# Designing a minibinder against a Methanobacterium Roadblock/LAMTOR2 protein

The target was a Roadblock/LAMTOR2 domain-containing protein from Methanobacterium, possibly one domain of a longer chain.

Target sequence: MKPISEQINEVLQQMEYKSDILESYVIRKDGLIMTSSNPHVKNHMIAAMAASLINIGEKTLNDIGKDNLEKVLIKGEKLQIVIMGSSTVALVCAVESTANLGMVFLKMKRAVEKIFQIIKDAYID

Its site combined an exposed strand edge with a neighbouring, largely hydrophobic helical face.

Starting binder, 86 residues: DEEEDLIIRVDRIKTENESVFIIKFEGGGIQVEIIFKVKGKAEDDEDLEEWEKDFKEEFKEFAKLFKKFAKEEEEELREERRERRQ

Modelled complex:
Amino acid sequence: MKPISEQINEVLQQMEYKSDILESYVIRKDGLIMTSSNPHVKNHMIAAMAASLINIGEKTLNDIGKDNLEKVLIKGEKLQIVIMGSSTVALVCAVESTANLGMVFLKMKRAVEKIFQIIKDAYID
Amino acid sequence: DEEEDLIIRVDRIKTENESVFIIKFEGGGIQVEIIFKVKGKAEDDEDLEEWEKDFKEEFKEFAKLFKKFAKEEEEELREERRERRQ
């Protein structure tokens, strides 16, 4: 059996293959990075930012509903950050500002589903 | 000092079964769009005003970190692109 981090990293590598995605991370909601596609990047700031945005959104909307974060899109002039969450983890991608966001969203949705299943299987077994 | 440049707007789109909140803020040359979907719950204007105030207070601390992060990340990516062009 492969470690969970290796299984997740393979999902990240497949998502990034021939895509506009520059780097990606799987983070816990507290900001701890579980896995990154490139361990040499200064990704702790991105993870902390993503966790803070998720917590702000969930805290302020908690009384209205549950599981309510669909996605976060941060648009800079030269960089975009896309975050998609699940109940316990979030997938964070840095993409070029010229990226085809429709394709990025599709790839991320597929990856989030695979990552969620990997984590679910590990805790059930 | 640059906190006063942050503009935060909240738009809401209601359908029969869900509400979509689109939160936009900009400052320091960065635009952020956050999308939340909330299923099945009715909202009124007083709840929205309270939510917006709470969000702005929590977000002020984040905005300082975000400005610093965005400036540093943009500089790093510009260096990487220059290296690729050479």
């Amino acid at each position: 059996m492969k470690p969970i981090s290796e299984q997740i990293n393979e999902v990240l590598q497949q998502m990034e293959y021939k895509s506009d995605i520059l780097e990606s991370y799987v983070i816990r909601k507290d900001g701890l990075i579980m896995t990154s596609s490139n361990p040499h990047v200064k990704n702790h700031m991105i993870a902390a930012m993503a966790a803070s945005l998720i917590n702000i959104g969930e805290k302020t909307l908690n009384d209205i509903g549950k599981d309510n974060l669909e996605k976060v899109l941060i648009k800079g002039e030269k960089l975009q950050i896309v975050i998609m969450g699940s109940s316990t983890v979030a997938l964070v991608c840095a993409v070029e500002s010229t990226a085809n966001l429709g394709m990025v969203f599709l790839k991320m949705k597929r990856a989030v589903e695979k990552i969620f299943q990997i984590i679910k299987d590990a805790y059930i077994d | 000092d640059e906190e006063e440049d942050l503009i935060i707007r909240v738009d809401r789109i209601k359908t029969e079964n869900e509400s979509v909140f689109i939160i936009k803020f900009e400052g320091g040359g960065i635009q952020v769009e956050i999308i939340f979907k909330v299923k099945g719950k009715a909202e009124d204007d007083e709840d929205l005003e309270e939510w917006e105030k709470d969000f702005k207070e929590e977000f002020k601390e984040f905005a300082k970190l975000f400005k610093k992060f965005a400036k540093e990340e943009e500089e790093e990516l510009r260096e990487e692109r220059r290296e690729r062009r050479q």

The binder's third strand paired with target K71, L73 and K75 through backbone hydrogen bonds, while its helix lay across target M45, M49, L53 and I56. All structures and binding effects described here were computed, and none was measured in a laboratory. Each trial made substitutions in the incumbent, the best design up to that point.

## Trial 1: E43V and F66V

E43V with F66V was predicted to destabilize the complex. Binder F66 had rested on target M49 and I74, while loop residue E43 only grazed target I64. Losing the large ring may have left a hollow, but the variant could not be placed reliably, so its contacts were unknown.

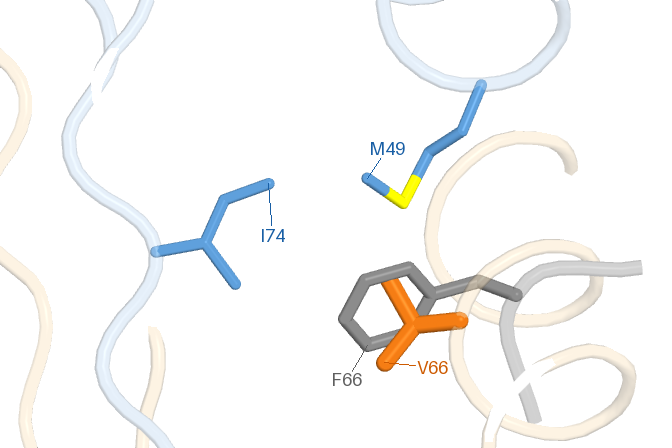
F66V, laid onto the earlier pose, with the old side chain gray, the new one orange and target M49 and I74 blue. Throughout, dashed lines are the polar contacts of just the one model drawn; some don't hold up in repeat predictions, and the text doesn't count them.

## Trial 2: E73F and R84E

E73F and R84E were predicted to stabilize the complex, and both were kept. In the binder helix, E73 had sat near the like-charged target E23. Phenylalanine removed that charge and packed against target L22, E23, L79 and A94, plausibly trading repulsion for burial. Binder position 84 hardly met the target in either form.

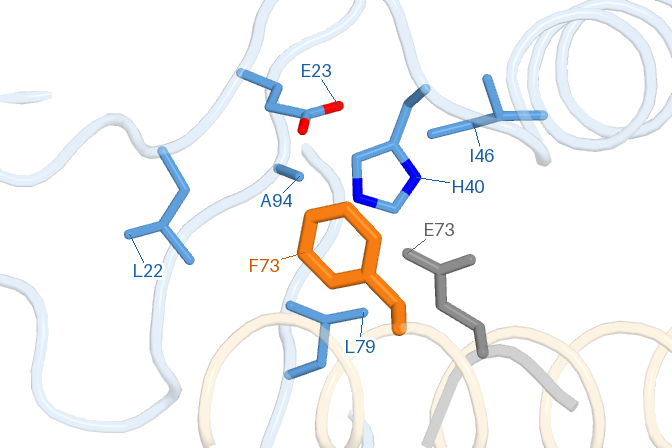
E73F with target L22, E23, L79 and A94.

## Trial 3: W51I and F69Q

Predicted stabilization followed W51I and F69Q, giving a new incumbent. Binder position 51 moved from target T60 to the more hydrophobic I64. Binder Q69 retained the phenylalanine's contacts with target M45 and M49 but gave up I46 and L79. Smaller helix side chains may have let the binder settle better, though neither was tested alone.

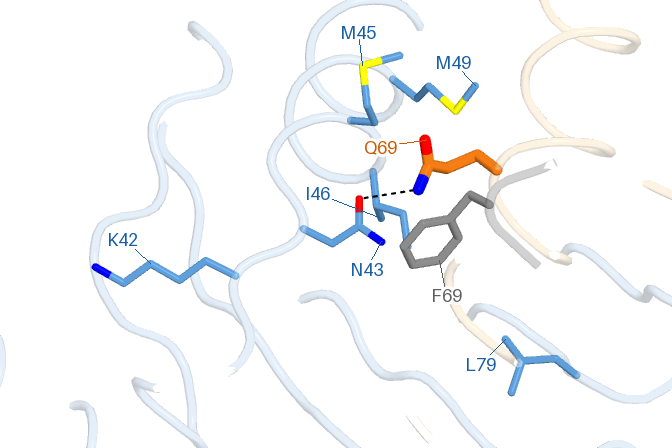
F69Q with target M45, I46, M49 and L79.

## Trial 4: F21L, F36L and F62W

Together, F21L, F36L and F62W were predicted to destabilize the complex greatly. In the binder's sheet, L21 lost the ring's hold on target L61 and I64, and L36 no longer reached target L53 or G57. Binder W62 added a hydrogen bond to the backbone of target M49, which apparently could not offset the thinner packing.

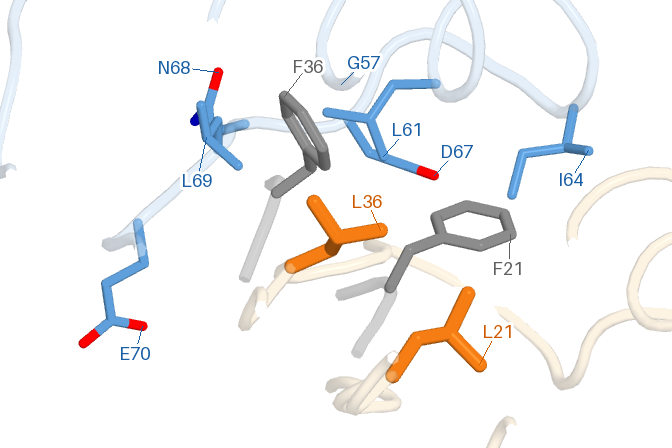
F36L and F21L with target G57, L61, I64 and L69.

## Trial 5: F36L and V38A

F36L paired with V38A was predicted to destabilize the complex. Binder L36 again fell short of target L53. Binder V38 had nestled against target L61, I64, G65 and D67, whereas alanine only brushed that region. Both substitutions removed hydrophobic bulk from the strand's end, a likely cost.

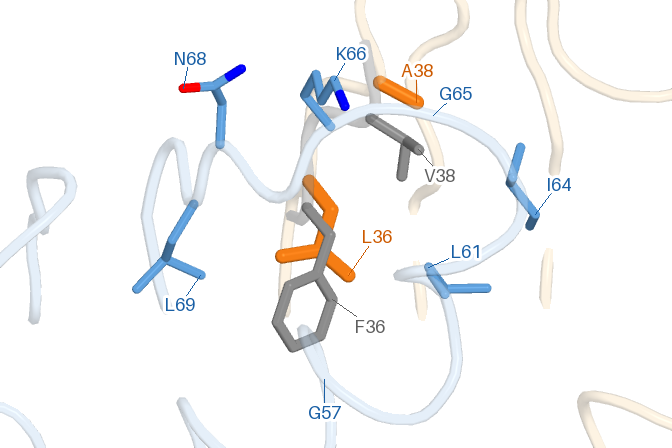
F36L and V38A with target G57, L61, I64, G65 and L69.

## Trial 6: E58R, F59A and Q69F

The prediction for E58R, F59A and Q69F was destabilization. Binder R58 broke the glutamate's salt bridge with target K59, and A59 abandoned the ring's contacts with target L53 and I56. Restoring binder F69 brought packing on target I46 and I81, but the combination still lost ground.

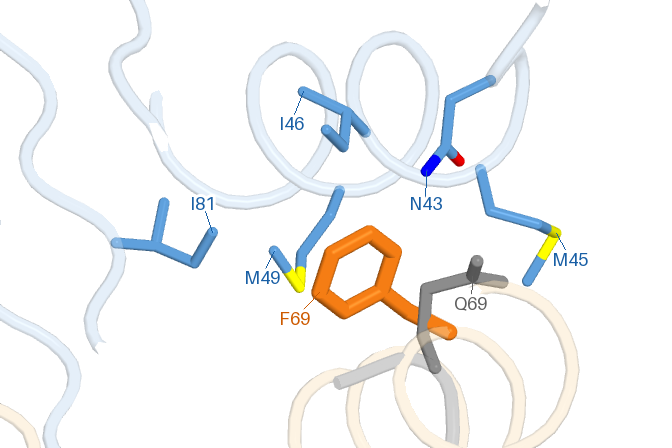
Q69F with target M45, I46, M49 and I81.

## Trial 7: E33D, Q69K and E76V

E33D, Q69K and E76V were also predicted to destabilize the complex. Binder D33 preserved the backbone bond to target L73, and position 76 had little contact to lose. Binder K69 left target M45 and M49, perhaps because a charged tip suited those methionines poorly.

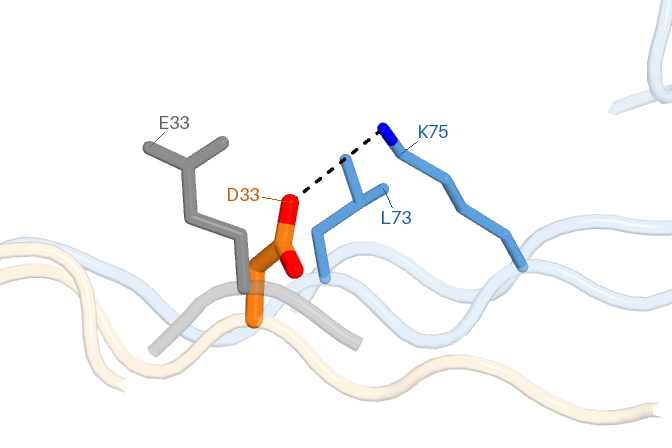
E33D with target L73 and K75.

## Trial 8: Q31E and F62W

Q31E and F62W left predicted stability essentially unchanged. Binder E31 kept the backbone bond to target K75. Binder W62 bonded to the backbone of target M49 and extended the packing to I56 and I74. Meanwhile binder V38 slipped off target L61, G65 and D67, so gains and losses may have cancelled.

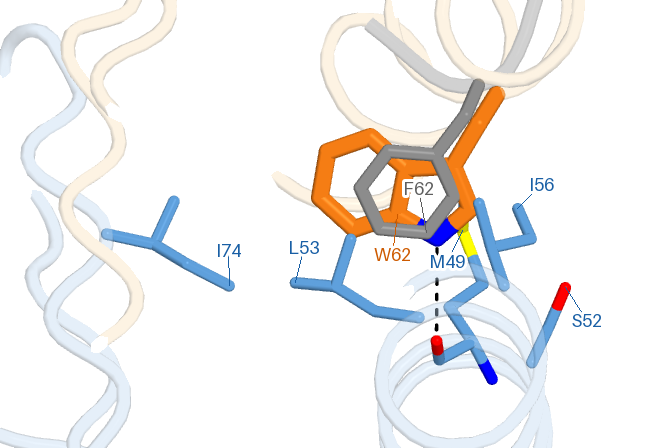
F62W with target M49, L53, I56 and I74.

## Trial 9: I30V and E33F

A large destabilization was predicted for I30V with E33F. Binder position 30 remained marginal, while F33 kept its backbone bond and added packing on target L73 and K75. These local contacts did not explain the result, although farther away binder F21 and V38 both released target L61.

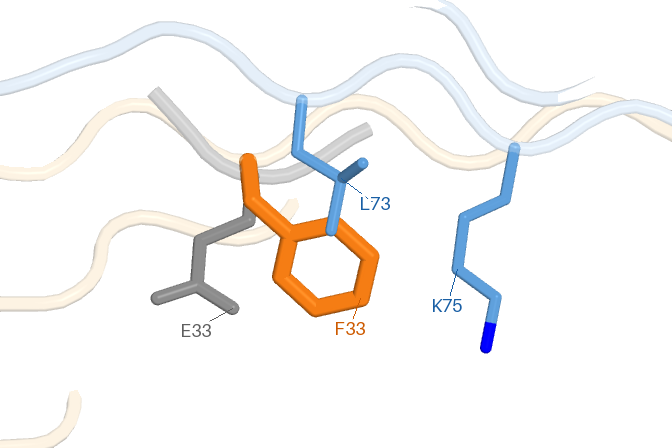
E33F with target L73 and K75.

## Trial 10: Q31N and F73K

Q31N plus F73K was predicted to destabilize the complex. Binder N31 maintained the strand pairing. Binder F73 had by now settled among target Y25, N43, I46, L79, I81 and A94, whereas lysine merely skimmed target E23. An opposite charge seemed a poor replacement for filling this mostly hydrophobic pocket.

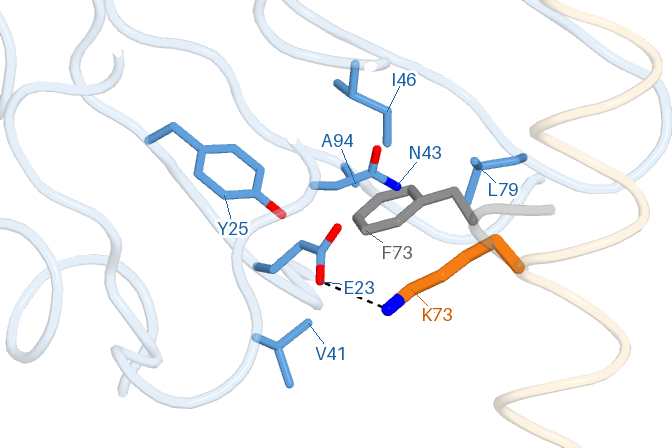
F73K with target E23, Y25, I46, L79 and A94.

## Trial 11: V32F and E80K

V32F and E80K were predicted to destabilize the complex severely. Binder F32 lost valine's contact with target I74, and K80 lost glutamate's hydrogen bond to target N38. The binder shifted, and its strand slipped register: E33 now paired with target K75 rather than L73. The ring may have been too bulky for the original arrangement.

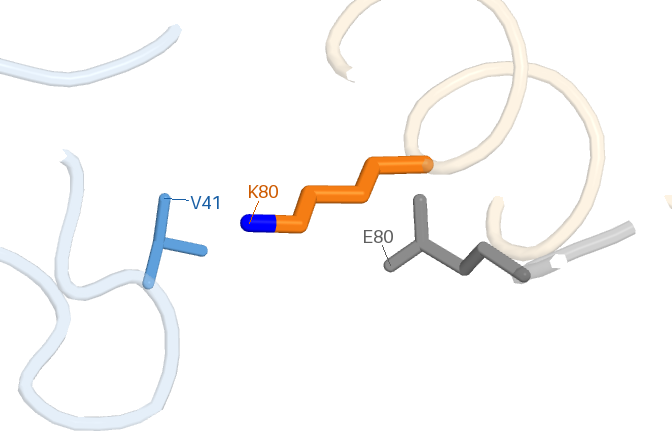
E80K near target V41, with the old binder laid onto the new pose.

## Trial 12: Q31L and L65I

Q31L and L65I made no appreciable difference to predicted stability. Binder position 31 still bonded to target K75 through its backbone, which requires no particular side chain. Neither leucine nor isoleucine at binder position 65 touched the target consistently.

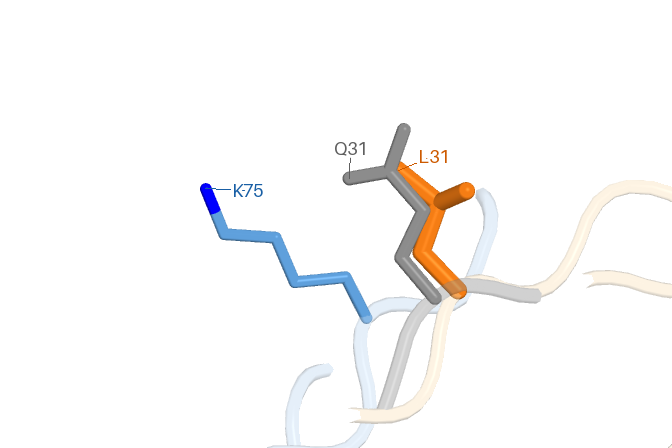
Q31L with target K75.

## Trial 13: E33F, F62W and A70F

E33F, F62W and A70F were predicted to stabilize the complex, and all were carried forward. Binder F33 packed on target L73, and W62 hydrogen-bonded to target S52 and the backbone of M49. Where binder A70 had made no lasting contact, phenylalanine reached target I74, G76 and I81. E33F and F62W had brought no gain in earlier combinations, which pointed toward A70F without isolating it.

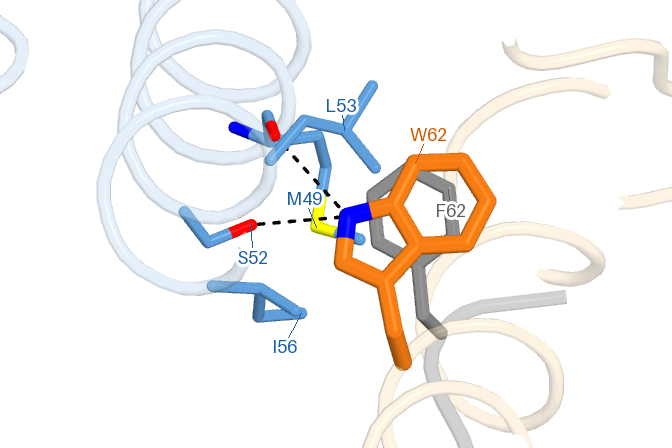
F62W with target M49, S52, L53 and I56.

## Trial 14: F36L and I51F

For F36L with I51F, the complex was predicted to be strongly destabilized. Binder L36 exchanged target N68 for T60, and position 51 moved from target L61 to T60. Binder V38 also lost target L61, suggesting a looser grip on that leucine. Every combination containing F36L had fared worse, though it was never tried alone.

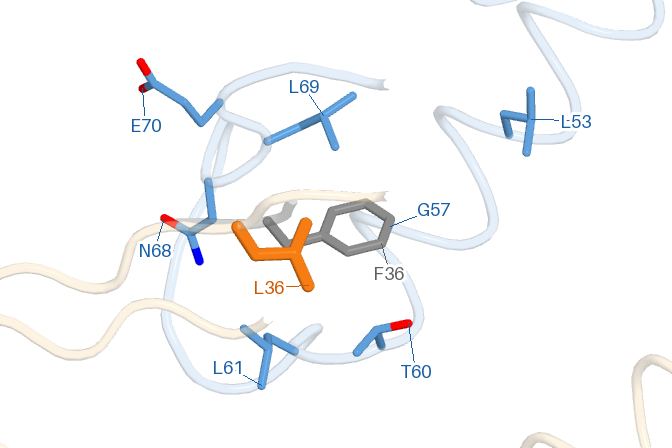
F36L with target G57, T60, L61, N68 and L69.

## Trial 15: D1S and S19V

D1S and S19V were predicted to stabilize the complex and entered the incumbent. Neither binder position touched the target steadily before or after, so direct contacts offered no explanation. Valine favors strands and might have steadied the binder's second strand.

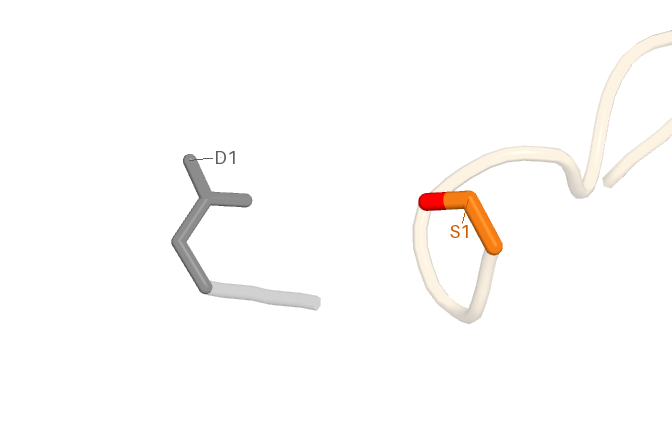
D1S, with the old binder laid onto the new pose and no target residue close enough to draw.

## Trial 16: L65F and E75R

Predicted stability stayed about level with L65F and E75R, so the incumbent remained. Binder L65 had come to rest on target M49, which phenylalanine only grazed, and binder R75 lost glutamate's salt bridge with target K78. Neither contact appeared essential, although binder I35 and E58 gained packing that may have compensated.

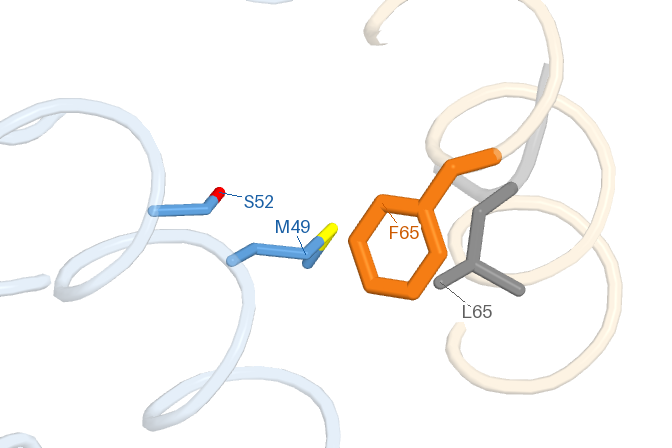
L65F with target M49 and S52.

## The final design

The best design came from trial 15 and carried D1S, S19V, E33F, W51I, F62W, F69Q, A70F, E73F and R84E. Its interface was modelled with confidence, and it was predicted to form a far more stable complex than the starting binder.

Final sequence: SEEEDLIIRVDRIKTENEVVFIIKFEGGGIQVFIIFKVKGKAEDDEDLEEIEKDFKEEFKEWAKLFKKQFKEFEEELREERREERQ

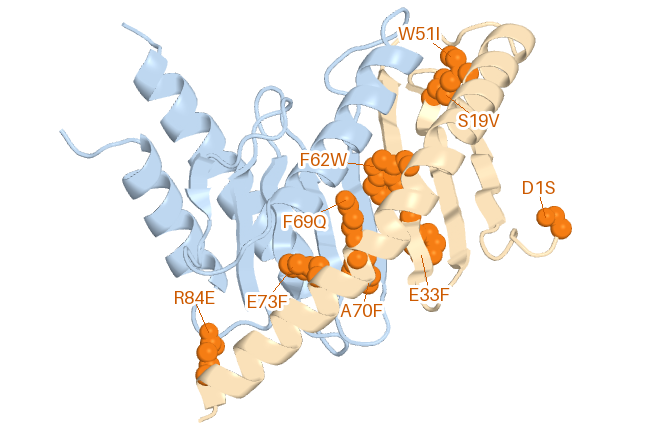
The final complex, with the target pale blue, the binder pale orange and side chains that differ from the start as orange spheres.

## What this target wants

The predictions favored a binder strand paired in register with target K71, L73 and K75. Binder position 31 tolerated varied side chains, while a compact valine suited position 32 against target I74. Around target L61 and I64, they favored binder F21, F36, V38 and I51.

On the binder helix, they favored aromatics: F59, W62 and F66 over target M49, L53 and I56, and F70 and F73 around target L79 and I81. Neutral glutamine suited binder position 69, beside target M45 and M49.

The predictions argued against shrinking the binder's hydrophobic anchors at 21, 36, 38, 59 and 66, enlarging position 32, or placing charge at 69 or 73. Because substitutions always came in groups, each single-position preference remained an inference.